User: The target is the Na+-translocating membrane potential-generating system MpsC domain-containing protein from Bacillota.

Target sequence: MQSSKRRLEAELSEAFIKLQRELIGRGPQETRTYIVEDMVIARFKGVLTVEEKHLVEHETGRQLVKKMRQVLREMYSTNIEEIVEKHTKCKVLSSHSDISTKMGERMEVFVLDRNLEKCLE

Starting minibinder: GYEELLAFLKQNPEFLPVFIAMYNRAMAENRARHGKKAEERKSLYMQFLERAVKDMKEYQAAQ

Predicted structure:
Amino acid sequence: MQSSKRRLEAELSEAFIKLQRELIGRGPQETRTYIVEDMVIARFKGVLTVEEKHLVEHETGRQLVKKMRQVLREMYSTNIEEIVEKHTKCKVLSSHSDISTKMGERMEVFVLDRNLEKCLE
Amino acid sequence: GYEELLAFLKQNPEFLPVFIAMYNRAMAENRARHGKKAEERKSLYMQFLERAVKDMKEYQAAQ
């Protein structure tokens, strides 16, 4: 029997993958979503393009990749927060995003207006 | 934000060909996926790269 939490985590993962295809033109290799207390946490693996993988071999190239990805994330901040709000029925109070150029991995954390994990128990 | 990225690119102009290469690859993949509908289906990523390339070319032309 699948819990409400696990079902919602799967729904969020699917929605995040769809959004990434629409925004970047390709999906991540792997997406994992966790609901922990008042947070939604998403990990995206395999997010660097071929060119970005070459750039991150050098310090200035690494800086470039981080800067461009930050700008890109700002451009879809509302879209991704709205997806979280739609599926969780919570308000997103803040979101936090960063990319690891060493791992080619992006982490997203959405802070919600209530303890969603408890609500789903 | 975007202005800081442009400032970085202006100080490191050797990266402009890389941005152009990223855009061209994204467009080629988009054409392969969508065929004749590729122009209607530009991703946000492609639009962002296009804007950055355009702004940098205009900057260089004004120098």

Expert: However plausible they seem, the structures and binding effects described here are computed predictions, not measurements.

User: The first candidate changes L to V at position 5, in the binder's first helix, where leucine rests against target M68 and V71. Does it enhance binding?

Expert: No, it is predicted to reduce binding greatly, so the starting sequence remains the working design. V5 touches only target K67. Binder Y2 loses target V71 and binder F48 loses target M75, although binder Y45 gains a hydrogen bond to target T49 and contact with E52. Valine is probably too short to reach the hydrophobic patch, and it also suits a helix less well.

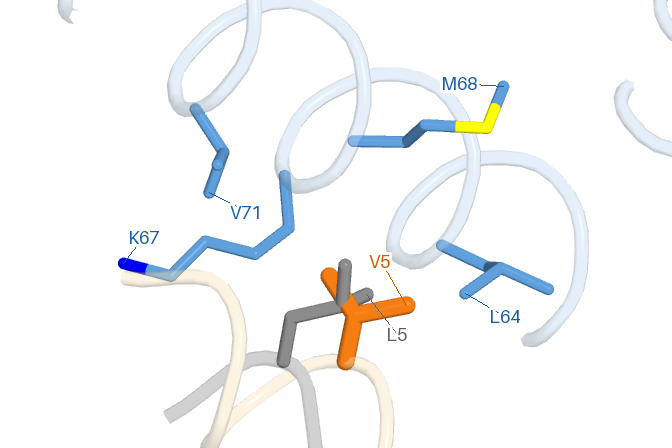
L to V at position 5, with the old side chain in gray, the new one in orange and target L64, K67, M68 and V71 in blue. Dashes in these pictures mark polar contacts in a single prediction; the text goes by what most predictions agree on, which may be fewer bonds.

User: Binder R25, in the second helix, forms a salt bridge with target E51. Is R to E at position 25 something I'd regret ordering?

Expert: Probably; predicted binding gets much worse. The binder has no reliable placement on the target. The likely cause is that glutamate turns an attraction to target E51 into repulsion between two negative charges.

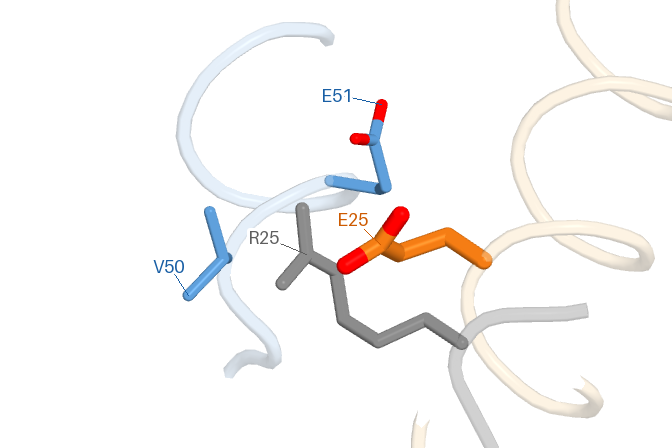
R to E at position 25, with target V50 and E51.

User: Take L to K at position 5 together with L to K at position 9. Binder L5 contacts target M68 and V71, while binder L9 only grazes target L64. Is this better, worse or the same as the working design?

Expert: Far worse, in the prediction. No dependable bound arrangement emerges. Putting charges against a hydrophobic surface is probably costly, but the blame cannot be divided between the two lysines.

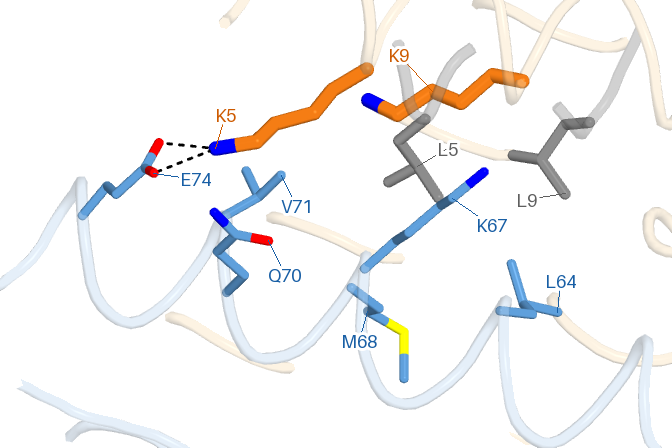
L to K at positions 5 and 9, with target residues including L64, K67, M68 and V71.

User: In the third helix, binder L44 lies against target L23, M75 and Y76, and its backbone hydrogen-bonds to that of L23. How does L to W at position 44 affect the thermodynamic favourability of binding?

Expert: It is predicted to go down. W44 keeps those packing partners and adds target N79, but the backbone hydrogen bond moves to target E22. That suggests the large ring fits only by shifting the local backbone.

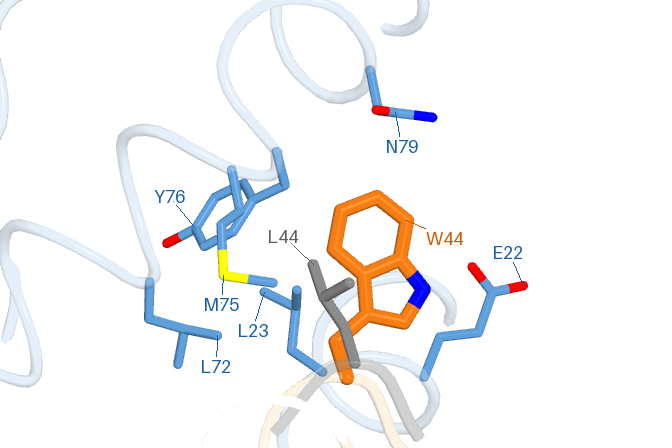
L to W at position 44, with target E22, L23, L72, M75, Y76 and N79.

User: One turn along, binder F48 sits among target M68, V71, L72 and M75. Does F to W at position 48 enhance binding?

Expert: No, computed binding falls sharply. The complex is too uncertain for contacts to be read. Tryptophan may simply be too bulky for this hydrophobic site.

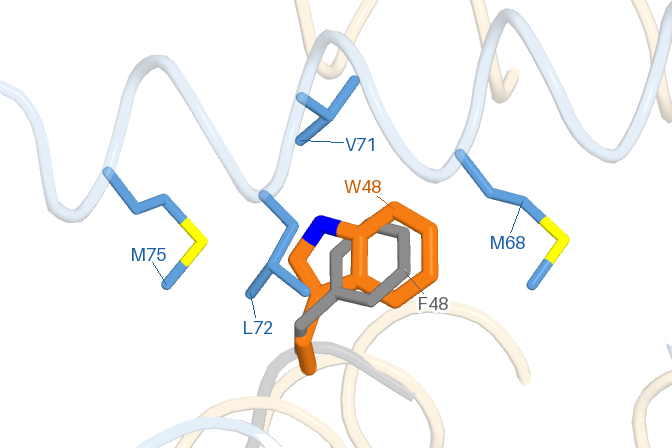
F to W at position 48, with target M68, V71, L72 and M75.

User: Binder F8 contacts target T60, Q63, L64 and K67, and binder F15, in the second helix, contacts target L55, T60, G61 and L64. Would I regret ordering F to V at position 8 with F to G at position 15?

Expert: Probably; binding is expected to get far worse. The candidate cannot be placed with confidence. Losing both rings would uncover the surface around target L64, and glycine may loosen the helix, though neither change is seen alone.

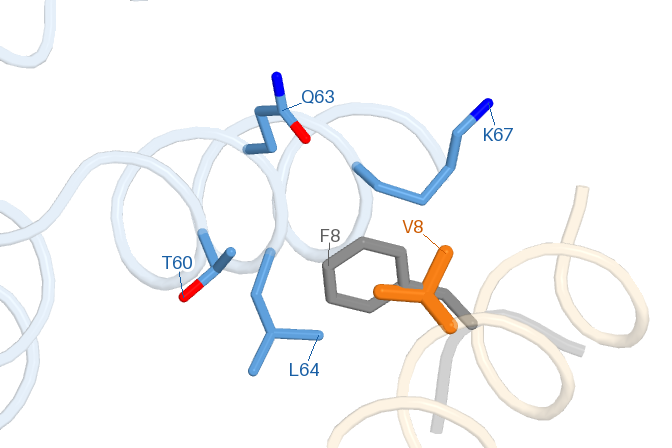
F to V at position 8, with target T60, Q63, L64 and K67.

User: Another candidate pairs F to M at position 15 with F to R at position 48, replacing the rings beside target L55 and L64 and beside target M68 and L72. Better, worse or the same?

Expert: Much worse, as modelled. M15 retains only target T60 and L64, and R48 only target V71 and M75. Binder M22 gains target L55, while binder L44 loses target Y76. Thinner packing and a charge in a hydrophobic site could both contribute.

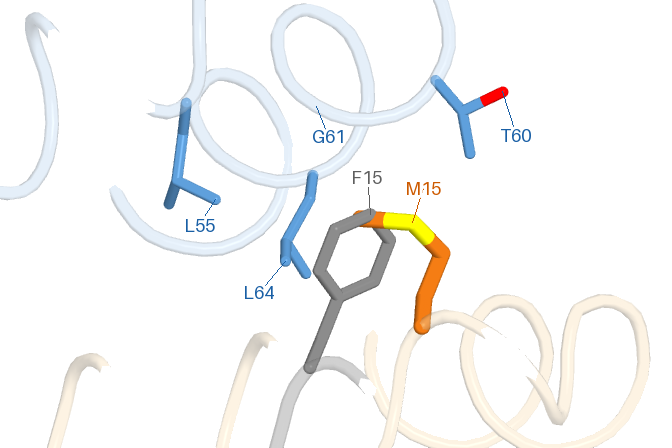
F to M at position 15, with target L55, T60, G61 and L64.

User: Binder M22 reaches from the second helix to target E51 and M68. What does M to L at position 22 do to the favourability of binding?

Expert: It drops steeply in the prediction. There is no trustworthy bound structure to explain why. Both residues are hydrophobic, so shape may be what matters: methionine's flexible, unbranched chain could fit where leucine's fork cannot.

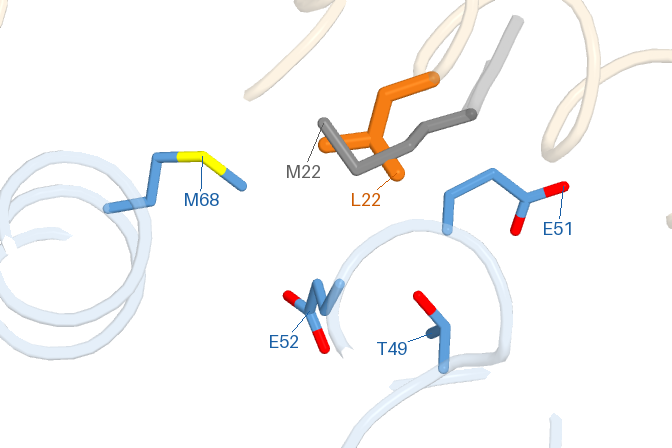
M to L at position 22, with target T49, E51, E52 and M68.

User: At the binder's N-terminus, G1 just brushes target V71 and E74. Does G to W at position 1 enhance binding?

Expert: No, it is predicted to weaken binding severely. The binder's position becomes uncertain, so contacts offer no explanation. Perhaps a large ring crowds this edge of the interface.

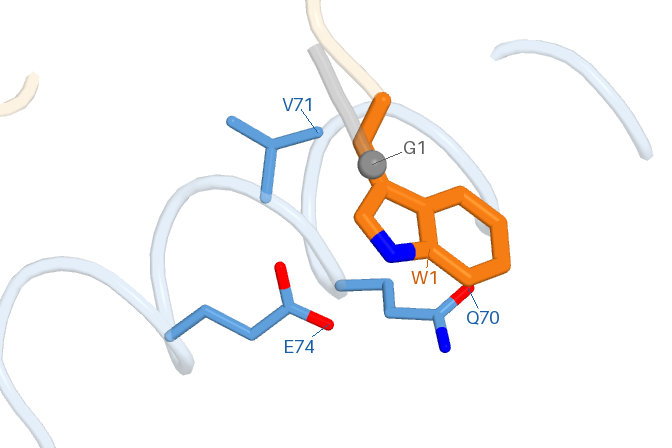
G to W at position 1, with target Q70, V71 and E74.

User: Binder N12, in the loop between the first two helices, has no lasting contact with the target. Is N to H at position 12 an order I'd regret?

Expert: No, it improves predicted binding, and this candidate becomes the working design. H12 rests against target T60. Its ring probably extends the patch that binder F8 and F15 already form around that threonine.

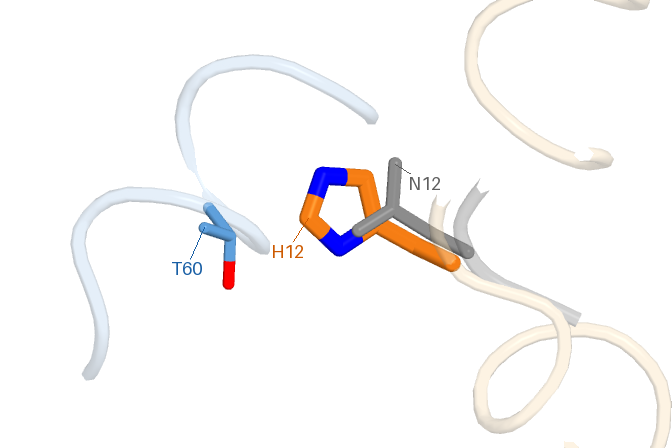
N to H at position 12, with target T60.

User: With H12 in place, consider L to M at position 5, where leucine meets target M68 and V71. Is that better, worse or the same?

Expert: About the same by prediction, so leucine stays. M5 touches target L64, K67 and M68 but not V71. Binder E4 gains a salt bridge to target K67, while binder L9 loses target L64. The gains and losses may cancel, with methionine supplying hydrophobic reach that valine lacks.

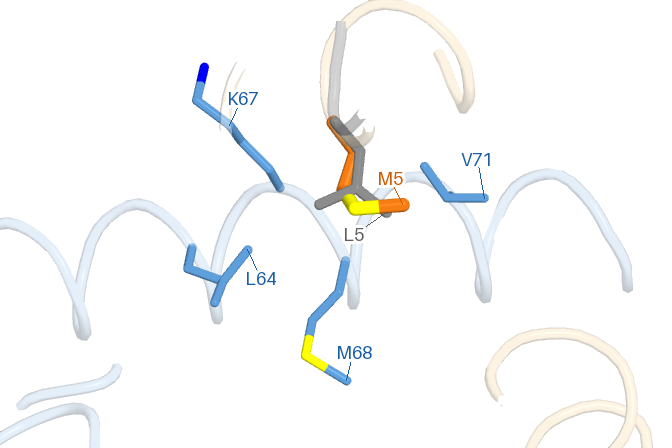
L to M at position 5, with target L64, K67, M68 and V71.

User: Binder S43, in the loop before the third helix, touches target I24. How is the favourability of binding affected by S to V at position 43?

Expert: It is computed to go down a long way. V43 makes no consistent target contact, and binder L9 loses target L64, though the previous candidate tolerates that loss. Serine often caps the start of a helix, so valine may disturb how the third helix is presented.

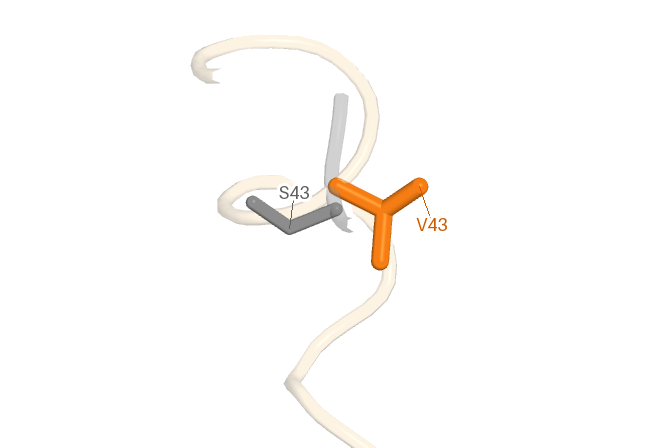
S to V at position 43, with the old binder laid onto the new pose and no target residue close enough to draw.

User: Binder Y2, in the first helix, leans on target V71. Does Y to F at position 2 enhance binding?

Expert: No, it reduces modelled binding. F2 still meets target V71, but binder L5 no longer does. Removing the hydroxyl may subtly change how the helix sits, although no hydrogen bond from that group to the target is evident.

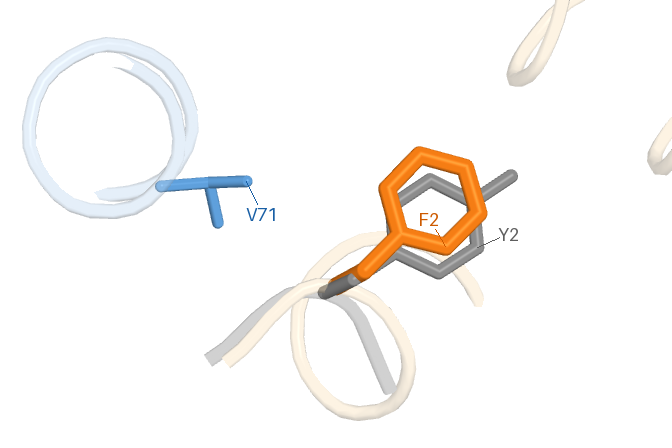
Y to F at position 2, with target V71.

User: Would I regret G to S at position 1, where glycine lightly touches target V71 and E74?

Expert: Not really; expected binding is essentially unchanged, and the working design keeps glycine. S1 makes the same faint contacts. A small residue seems acceptable here, unlike tryptophan.

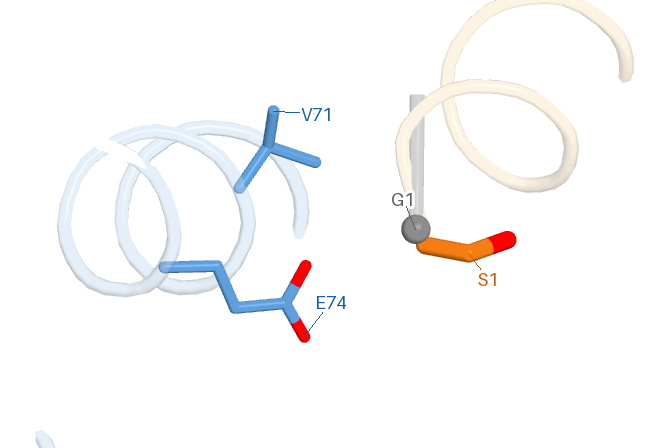
G to S at position 1, with target V71 and E74.

User: L to P at position 44 replaces the leucine that meets target L23, M75 and Y76 and bonds to the L23 backbone. Is it better, worse or the same?

Expert: Worse, according to the prediction. P44 still touches target L23, but loses M75, Y76 and the hydrogen bond. Proline has no backbone NH to donate and less reach than leucine, which plausibly explains these losses.

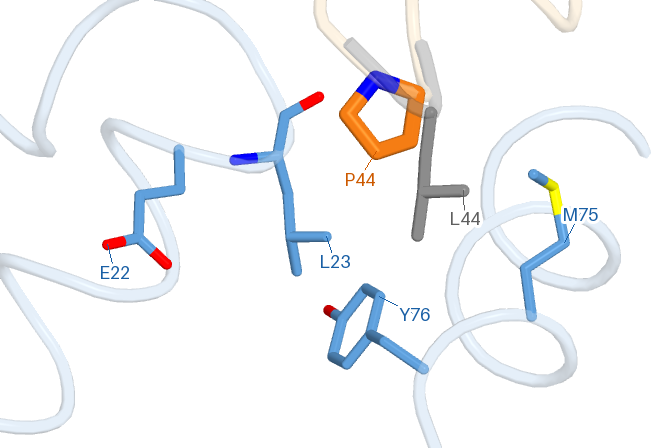
L to P at position 44, with target E22, L23, M75 and Y76.

User: Returning to the binder tyrosine beside target V71, how does Y to W at position 2 affect the favourability of binding?

Expert: It is predicted to be roughly unaffected, so tyrosine stays. W2 keeps target V71, while binder L9 loses target L64. Tyrosine and tryptophan both carry a polar group that phenylalanine lacks, which may matter at this edge, but the contacts do not establish that.

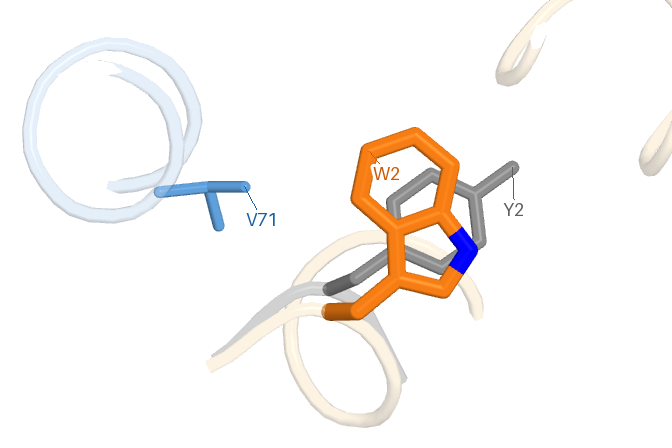
Y to W at position 2, with target V71.

User: Does F to L at position 48, replacing the ring among target M68, V71, L72 and M75, enhance binding?

Expert: Yes, it enhances predicted binding, and L48 joins H12 in the working design. Leucine keeps the same partners, although binder Y45 loses its backbone hydrogen bond to target L23. Given the result with tryptophan, a more compact hydrophobic side chain probably fits this site more comfortably.

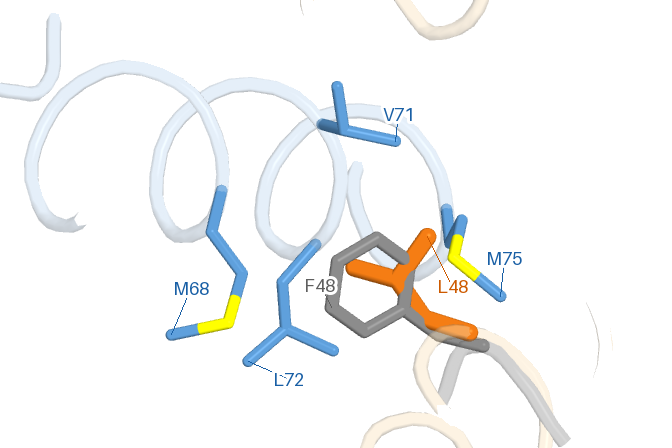
F to L at position 48, with target M68, V71, L72 and M75.

User: In the third helix, binder Y45 now contacts target T49 and L72, while binder M46 has no regular partner on the target. Would I regret ordering Y to W at position 45 with M to V at position 46?

Expert: No, computed binding improves, and both changes enter the working design. W45 keeps target T49 and L72 and adds E52, V46 stays off the interface, and binder V18 gains target E51. The broader ring is a plausible contributor, but its effect cannot be separated from the valine's.

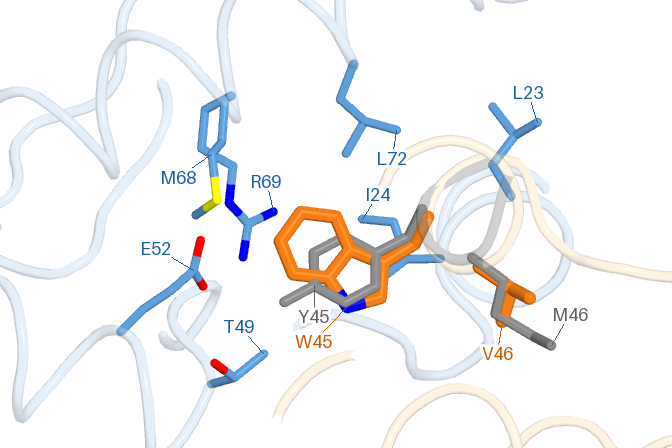
Y to W at position 45 and M to V at position 46, with target residues including T49, E52 and L72.

User: Which design is best overall?

Expert: The working design with H12, W45, V46 and L48, which is predicted to bind far better than the start and has a confidently modelled interface.

Its sequence: GYEELLAFLKQHPEFLPVFIAMYNRAMAENRARHGKKAEERKSLWVQLLERAVKDMKEYQAAQ

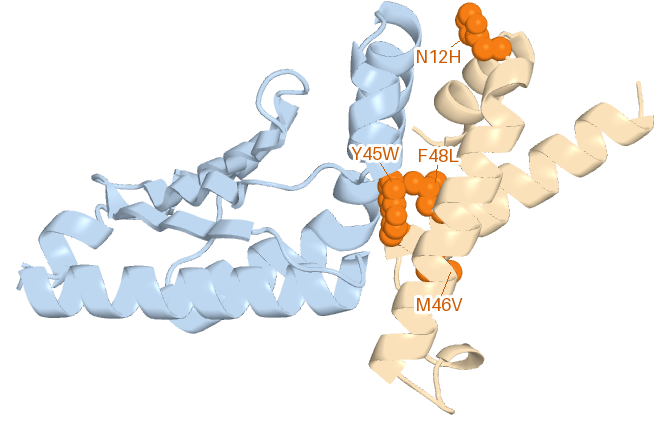
The whole final complex, with the target in pale blue, the binder in pale orange and side chains that differ from the start as orange spheres.

User: What does this target want from a binder?

Expert: The predictions favor well-fitted hydrophobic cover over target L55, L64, M68, V71, L72 and M75. On the binder, that means leucine or methionine at 5, methionine at 22 and leucine at 48, alongside F8, L9, F15, V18 and F19. Binder L44 supplies both packing and a backbone hydrogen bond to target L23, and binder W45, seen only together with V46, covers target T49, E52 and L72.

Around the edge, they favor binder R25 opposite target E51, histidine at 12 beside target T60, serine at 43, tyrosine or tryptophan at 2, and a small residue at 1. The final model also pairs binder E29 with target R26 in a salt bridge.

They disfavor tryptophan at binder positions 1, 44 and 48, proline at 44, valine at 5 or 43, and a negative charge at 25. Paired changes that put charges on the hydrophobic face or strip away its rings also fare poorly. Even mild-looking changes, such as M to L at position 22 and Y to F at position 2, are predicted to weaken binding.